Designing a minibinder against an Immunity protein 45 domain-containing protein

The target was an Immunity protein 45 domain-containing protein from Pseudomonadota.

Target sequence: MNWIALPLLADKQIFRGAVFRFSGKHPFEDVVDFMLIDEGDSDIGLKLICSTGYHAGQTELILPKESGYENGGLSLDWLLANWEKWVYPECSVNDVLVIDGYPSNF

Starting binder: MNIIIILIEVAEKYLRGEEDWLEIAYRAMAEYRAEAEEREEEGDEEGAEAAYEEVEALDDLVYVLRAGKVEADELEDIVYELTERLEELSQ

Predicted complex (target, then binder):
């Protein structure tokens, strides 16, 4: 899988390991990645961490109960509707790229 | 605009469970960033740095709140301290 625009993702749910790439503004860098990972203390067991730049490894968002898809994972519909409100208001969700994991090709 | 007032507003919205706290914080960050850029173009490096520091203060608050690791009573104490500092500056 290559990077695709988030609204074009065919699946209705997004699983841990997925990476969301977007354009950041100070104090973030020009290219920012948030990675979806497991979080045992949250309602749906998922959070976003920053995987790029000076904020690498920081928890950016513990995902709320309503963001979960019925059969597990993060709901794409919720994320599209709530990106600006919950994740990063300074980037339109239409400009967010997604990949299901960092490529492992050397 | 006064950064302490904005920090109090963001923290209080979070405490009340109001969902627009993030948008308020980022809107303020955008305004301070625009000020910093304007100061740089005017050659006012000290003013630009001060405005960038306000952006970073808001970013730090957003980080603490989004990580979900701050307890409500800790945040209430922070709001109390900010409110007292605001009153001192107005004297």
């Amino acid at each position: 899988m290559n990077w695709i625009a988030l609204p074009l993702l065919a699946d209705k749910q997004i699983f841990r390991g997925a990476v969301f790439r977007f354009s950041g503004k100070h104090p973030f860098e020009d290219v920012v990645d948030f990675m979806l990972i497991d979080e045992g203390d949250s309602d749906i067991g998922l959070k976003l961490i920053c995987s790029t730049g000076y904020h690498a490894g920081q928890t950016e968002l513990i995902l709320p109960k309503e963001s979960g898809y019925e059969n597990g994972g993060l709901s794409l519909d919720w994320l599209l509707a709530n990106w600006e409100k919950w994740v990063y208001p300074e980037c339109s969700v239409n400009d967010v790229l997604v990949i299901d994991g960092y490529p492992s090709n050397f | 605009m006064n950064i302490i007032i904005i920090l109090i507003e963001v923290a209080e919205k979070y405490l009340r469970g109001e969902e627009d706290w993030l948008e308020i914080a980022y809107r303020a960050m955008a305004e301070y960033r625009a000020e910093a850029e304007e100061r740089e173009e005017e050659g006012d490096e000290e003013g630009a740095e001060a405005a960038y520091e306000e952006v970073e203060a808001l970013d730090d608050l957003v980080y603490v709140l989004r990580a979900g690791k701050v307890e409500a009573d800790e945040l209430e104490d922070i709001v109390y301290e900010l409110t007292e500092r605001l009153e001192e500056l107005s004297q």

Every structure and every change in binding described here was computed, not measured.

Step 1 combined E19W, Y26L and D59I, and there was reason to expect much weaker binding. In the starting binder, loop residue Glu19 formed a salt bridge with target Lys85, Tyr26 on helix 2 lay against target Tyr88, Pro89 and Glu90, and Asp59 on helix 3 touched target Pro27. The variant could not be placed reliably, perhaps for want of the charge pair or the aromatic ring. The start remained the running best.

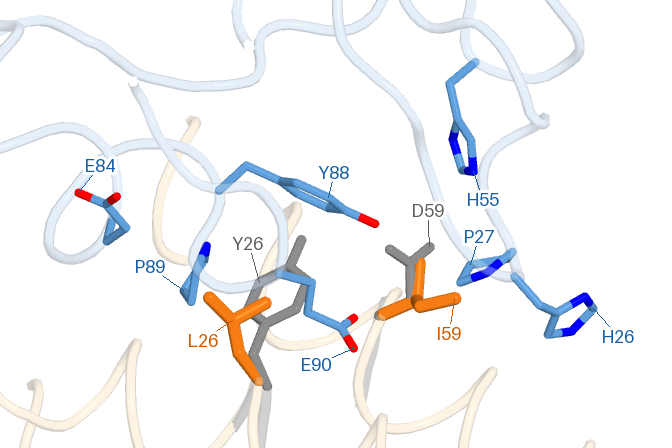
Y26L and D59I overlaid on the earlier pose, with old side chains gray, new ones orange, and target His26, Pro27, His55, Glu84, Tyr88, Pro89 and Glu90 blue. In every panel, a dashed line is a polar contact in that particular model; some don't hold up in repeat predictions, and the text doesn't count them.

In step 2, the E19K, L22E, E35R and A67K variant was set against the running best, and its predicted binding was far inferior. Binder Leu22 had rested on target Trp86 and Pro89, and binder Ala67 on target Thr59, while position 35 had no steady partner. No dependable complex emerged. Plausibly, binder Lys19 repelled target Lys85, and a carboxylate at position 22 suited the nonpolar patch poorly.

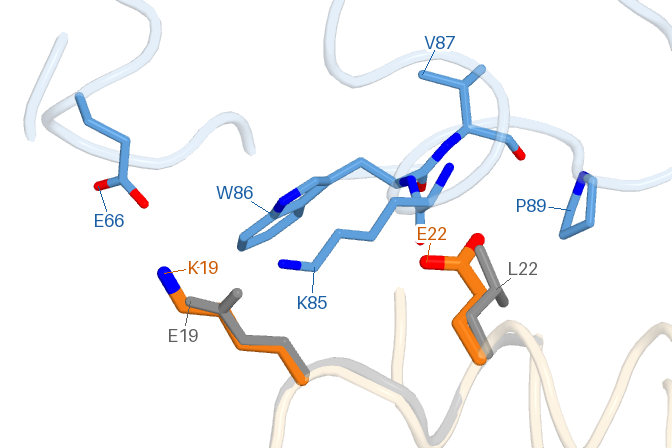
L22E and E19K overlaid on the earlier pose, with target Glu66, Lys85, Trp86, Val87 and Pro89.

Step 3 made D59H, which, according to the structural model, increased binding. The aspartate had touched only target Pro27, whereas the histidine also reached Phe28, suggesting that a ring fitted this nonpolar loop surface better than a small acid. Binder Tyr63 also gained a hydrogen bond to target Gln58. The substitution was carried forward.

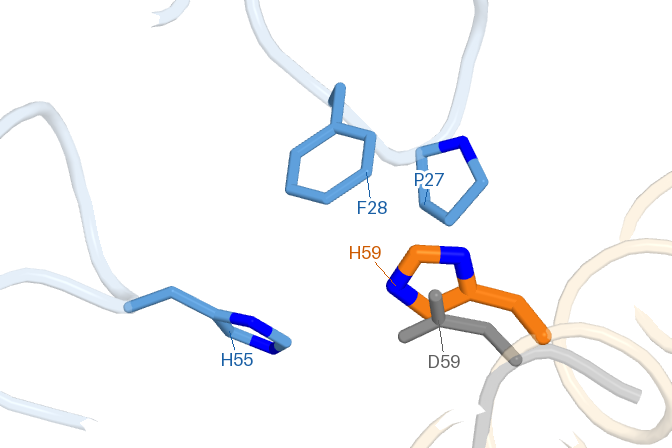
D59H with target Pro27, Phe28 and His55.

Step 4 brought Y26F, Y52E, E56R and R66D, which were expected to weaken the complex greatly. Binder Tyr52 and Glu56 on helix 3 had both met target His26, and binder Arg66 had hydrogen-bonded to the target backbone at Glu60, Trp86 and Val87. Aspartate lacks arginine's reach and hydrogen-bond donors, but without a trustworthy structure or separate tests, no single substitution could be blamed.

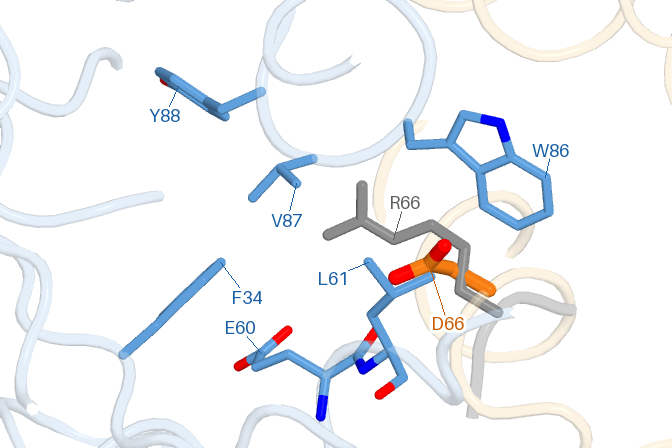
R66D overlaid on the earlier pose, with target Phe34, Glu60, Leu61, Trp86, Val87 and Tyr88.

In step 5, with R33K, E56D and Y63T, modelled engagement of the target waned sharply. Binder Arg33 on helix 2 had touched target Lys25, hydrogen-bonded to the His26 backbone and paired with Glu90. Binder Tyr63 had covered target His55, Gln58 and Glu60. Each new side chain was shorter and may have missed its partners, though the variant's placement was too uncertain to tell.

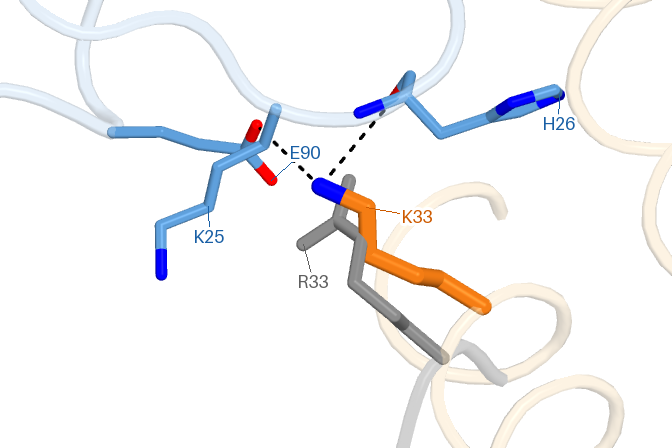
R33K with target Lys25, His26 and Glu90.

Step 6 tried L22E, Y63F, R66L and A67K. Predicted affinity afterwards: greatly reduced. Phenylalanine lacked the hydroxyl for bonding to target Gln58, and leucine could not reproduce the side-chain hydrogen bonds of binder Arg66. No credible binding mode was found, and the charges repeated from step 2 may also have contributed.

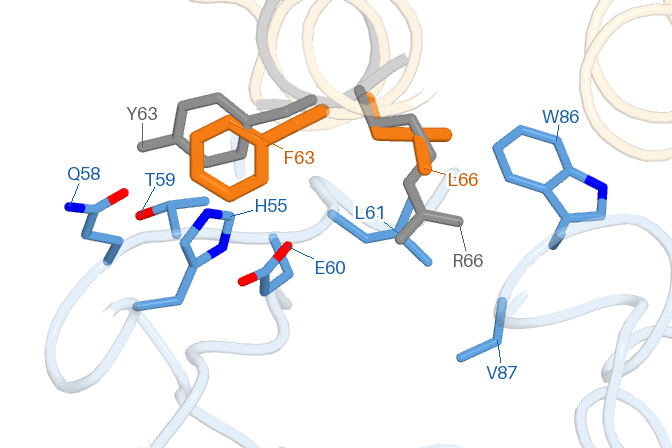
R66L and Y63F overlaid on the earlier pose, with target His55, Gln58, Thr59, Glu60, Leu61, Trp86 and Val87.

Step 7 made Y63K on helix 3, and there was reason to expect stronger binding. The lysine kept a hydrogen bond to target Gln58 and replaced the tyrosine's packing with a salt bridge to target Glu60. A complementary charge was apparently worth more here than an aromatic surface. This variant became the running best.

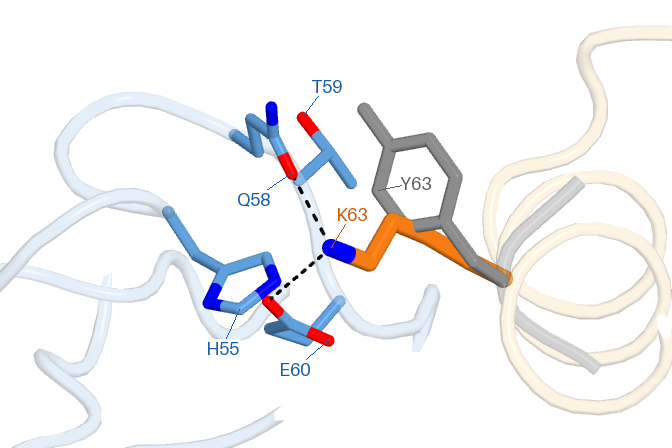
Y63K with target His55, Gln58, Thr59 and Glu60.

In step 8, the L22I, A50K and K63Y variant was compared with the running best, and its computed binding was inferior. Binder Ile22 kept target Pro89 but lost Trp86, and position 50 made no steady contact. The restored tyrosine gave up the salt bridge to target Glu60, the likeliest cause given step 7. A new hydrogen bond from binder His59 to target Tyr54 did not compensate.

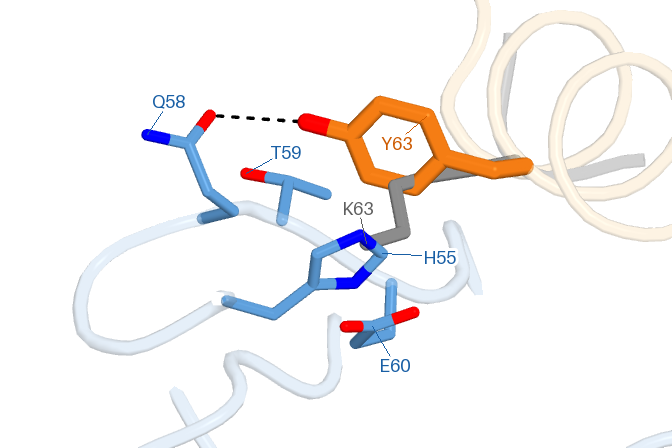
K63Y with target His55, Gln58, Thr59 and Glu60.

Step 9 combined R33N, E56Y, K63E and R66Y, which, according to the model, decreased binding severely. The binder lost the positive charges that had paired with target Glu90 and Glu60, the acid bonded to target His26, and the arginine that had held the target backbone around Val87. Any of these losses could explain why no reliable complex was obtained.

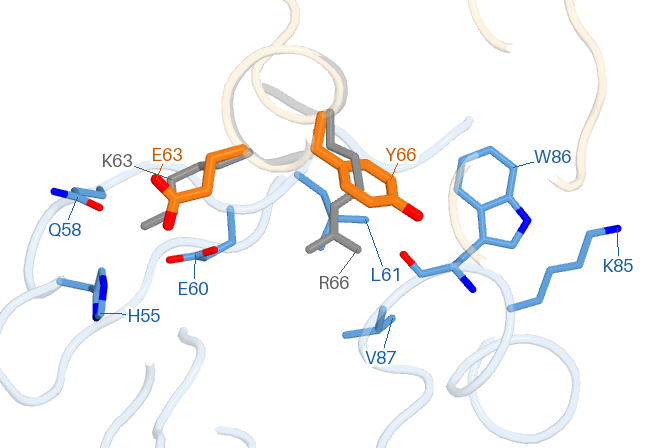
R66Y and K63E overlaid on the earlier pose, with target His55, Gln58, Glu60, Leu61, Lys85, Trp86 and Val87.

Step 10 introduced E19D, L22I and E54K, which were expected to strengthen the complex. Binder Asp19 preserved the salt bridge to target Lys85, while binder Ile22 only grazed target Lys85, Trp86 and Pro89. Position 54 on helix 3 had no lasting partner. The contacts did not explain the gain, but all three substitutions were kept.

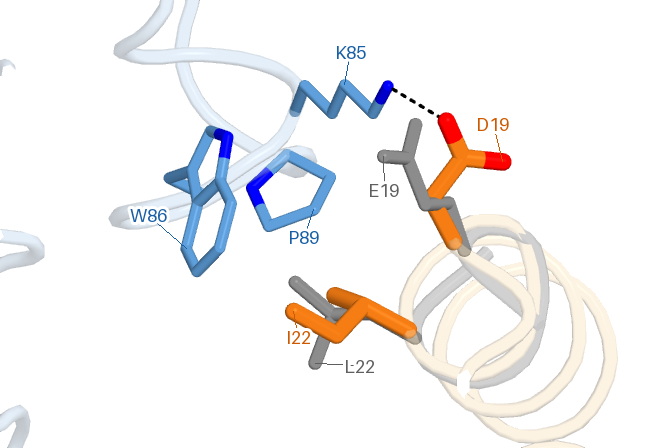
L22I and E19D with target Lys85, Trp86 and Pro89.

In step 11, with I5R, predicted engagement persisted essentially unchanged. Neither side chain at this helix 1 position made steady contact with the target, and the binder kept Ile5.

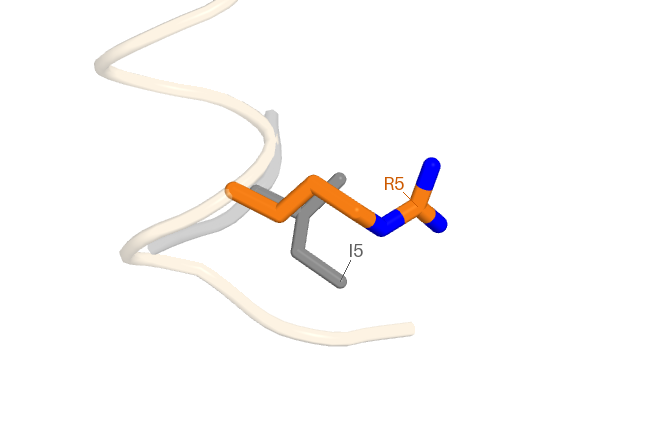
I5R, with no target residue close enough to draw.

Step 12 tested R33K alone. Predicted affinity afterwards: greatly reduced. The variant had no dependable placement despite keeping the positive charge. Arginine's longer, branched end was probably needed to engage target Glu90 and the His26 backbone together, and this substitution could by itself have accounted for step 5.

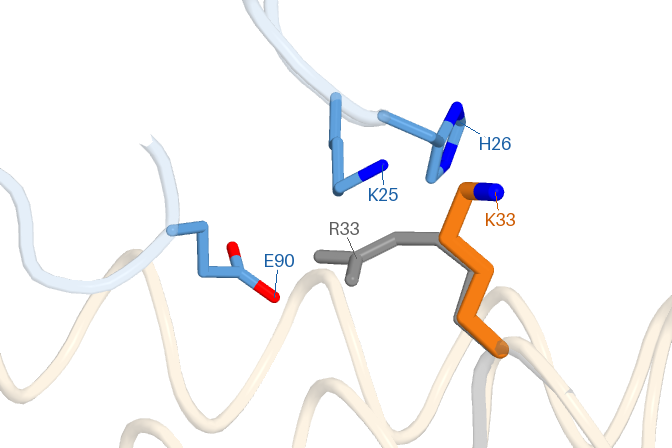
R33K overlaid on the earlier pose, with target Lys25, His26 and Glu90.

Step 13 combined A50R, A67T, K69P and L75A, and there was reason to expect stronger binding. On helix 3, binder Ala67 had touched only target Thr59, whereas the larger threonine also reached Glu60 and Leu61. The other substitutions, in helix 3, the following loop and helix 4, made no steady contact, and binder Lys63 lost a hydrogen bond to target His55. The added packing may have helped, although it was not isolated. All four were carried forward.

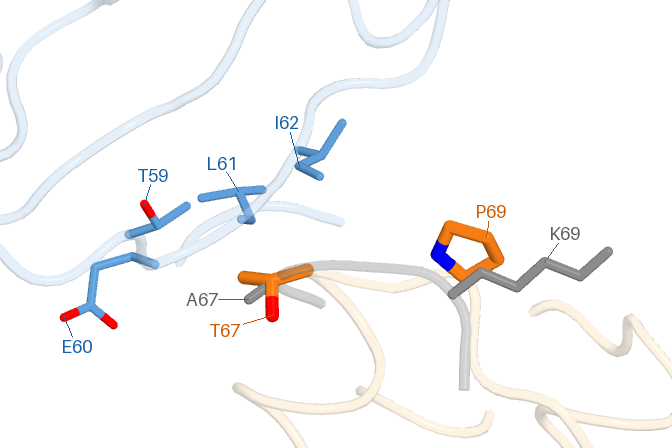
A67T and K69P with target Thr59, Glu60, Leu61 and Ile62.

In step 14, the E56D, E87R and L89A variant was set against the running best, and its predicted binding was practically indistinguishable. Binder Asp56 kept the hydrogen bond to target His26 without the glutamate's packing, and the helix 4 substitutions lay outside the interface. The running best stood.

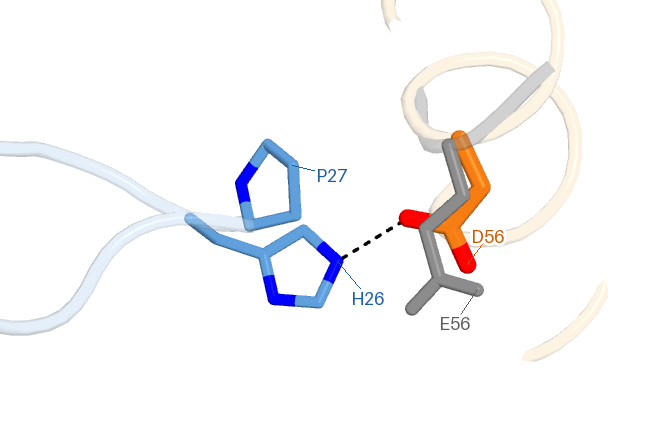
E56D with target His26 and Pro27.

Step 15 made I78V, which, according to the model, left binding about the same. It trimmed a helix 4 side chain that had no regular contact with the target, and it was not retained.

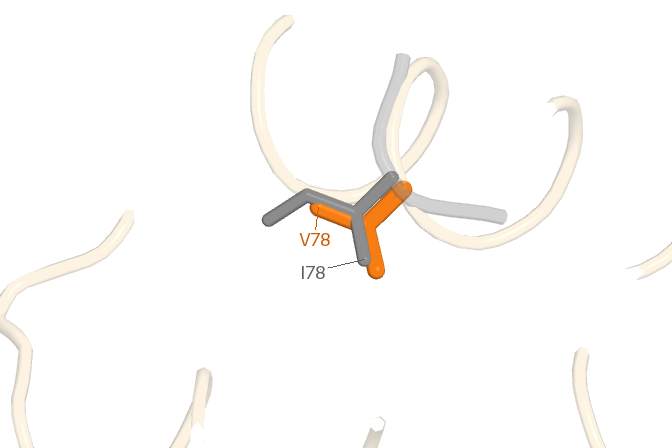
I78V, with no target residue close enough to draw.

Step 16 brought D19F, I22L and E56F, which were expected to weaken the complex greatly. Binder Leu22 met target Trp86 and Pro89, as the isoleucine did by then. The phenylalanines still touched target Lys85 and His26, but the respective salt bridge and hydrogen bond vanished. Binder Val55 also lost target His26, and binder Thr67 lost target Leu61. Nonpolar bulk seemed a poor replacement for polar pairing, and the variant was dropped.

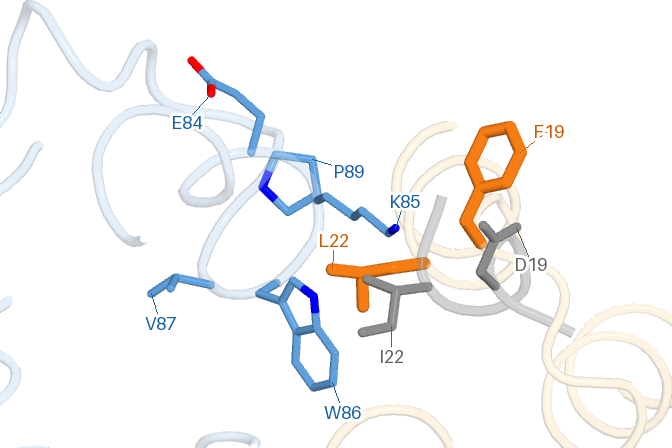
I22L and D19F with target Glu84, Lys85, Trp86, Val87 and Pro89.

In step 17, with W21Y, R39L and E56D, modelled engagement intensified. Binder positions 21 and 39 on helix 2 had no steady partners, and Asp56 again kept only the hydrogen bond to target His26. Elsewhere, binder Asp19 gained contact with target Trp86 and binder Glu23 with target Lys85, while binder Thr67 lost target Leu61. Since E56D had been part of a neutral variant in step 14, the helix 2 substitutions may have helped indirectly. All three were kept.

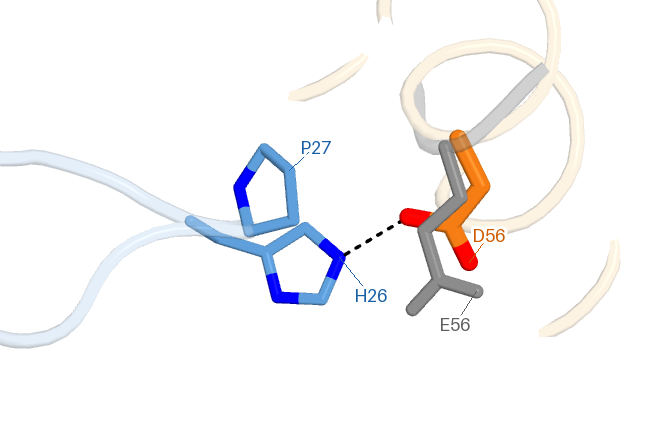
E56D with target His26 and Pro27.

That variant was the best overall and was predicted to bind far better than the start. It carried E19D, W21Y, L22I, R39L, A50R, E54K, E56D, D59H, Y63K, A67T, K69P and L75A.

Final binder: MNIIIILIEVAEKYLRGEDDYIEIAYRAMAEYRAEAEELEEEGDEEGAERAYEKVDALHDLVKVLRTGPVEADEAEDIVYELTERLEELSQ

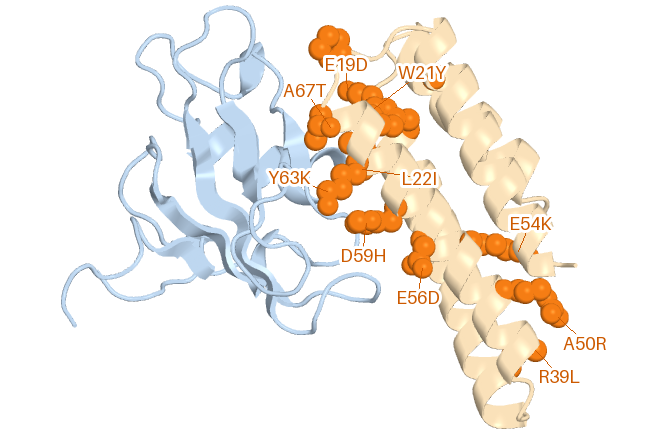
The whole final complex, with the target pale blue, the binder pale orange and side chains that differ from the start as orange spheres.

The predictions favored a binder that met this target through helices 2 and 3. The clearest preferences were arginine at position 33 for target Glu90 and the His26 backbone, histidine at 59 for target Pro27 and Phe28, and lysine at 63 for target Gln58 and Glu60. Evidence from combined substitutions also supported arginine at 66 for the target backbone, an acid at 19 for target Lys85, an acid at 56 for target His26, and threonine at 67 for target Thr59. Leucine or isoleucine at 22 and tyrosines at 26 and 52 supplied further packing. The predictions disfavored lysine at 33, along with variants that replaced binder Arg66 or Tyr26, put a charge at 22, or removed the acids at 19 and 56.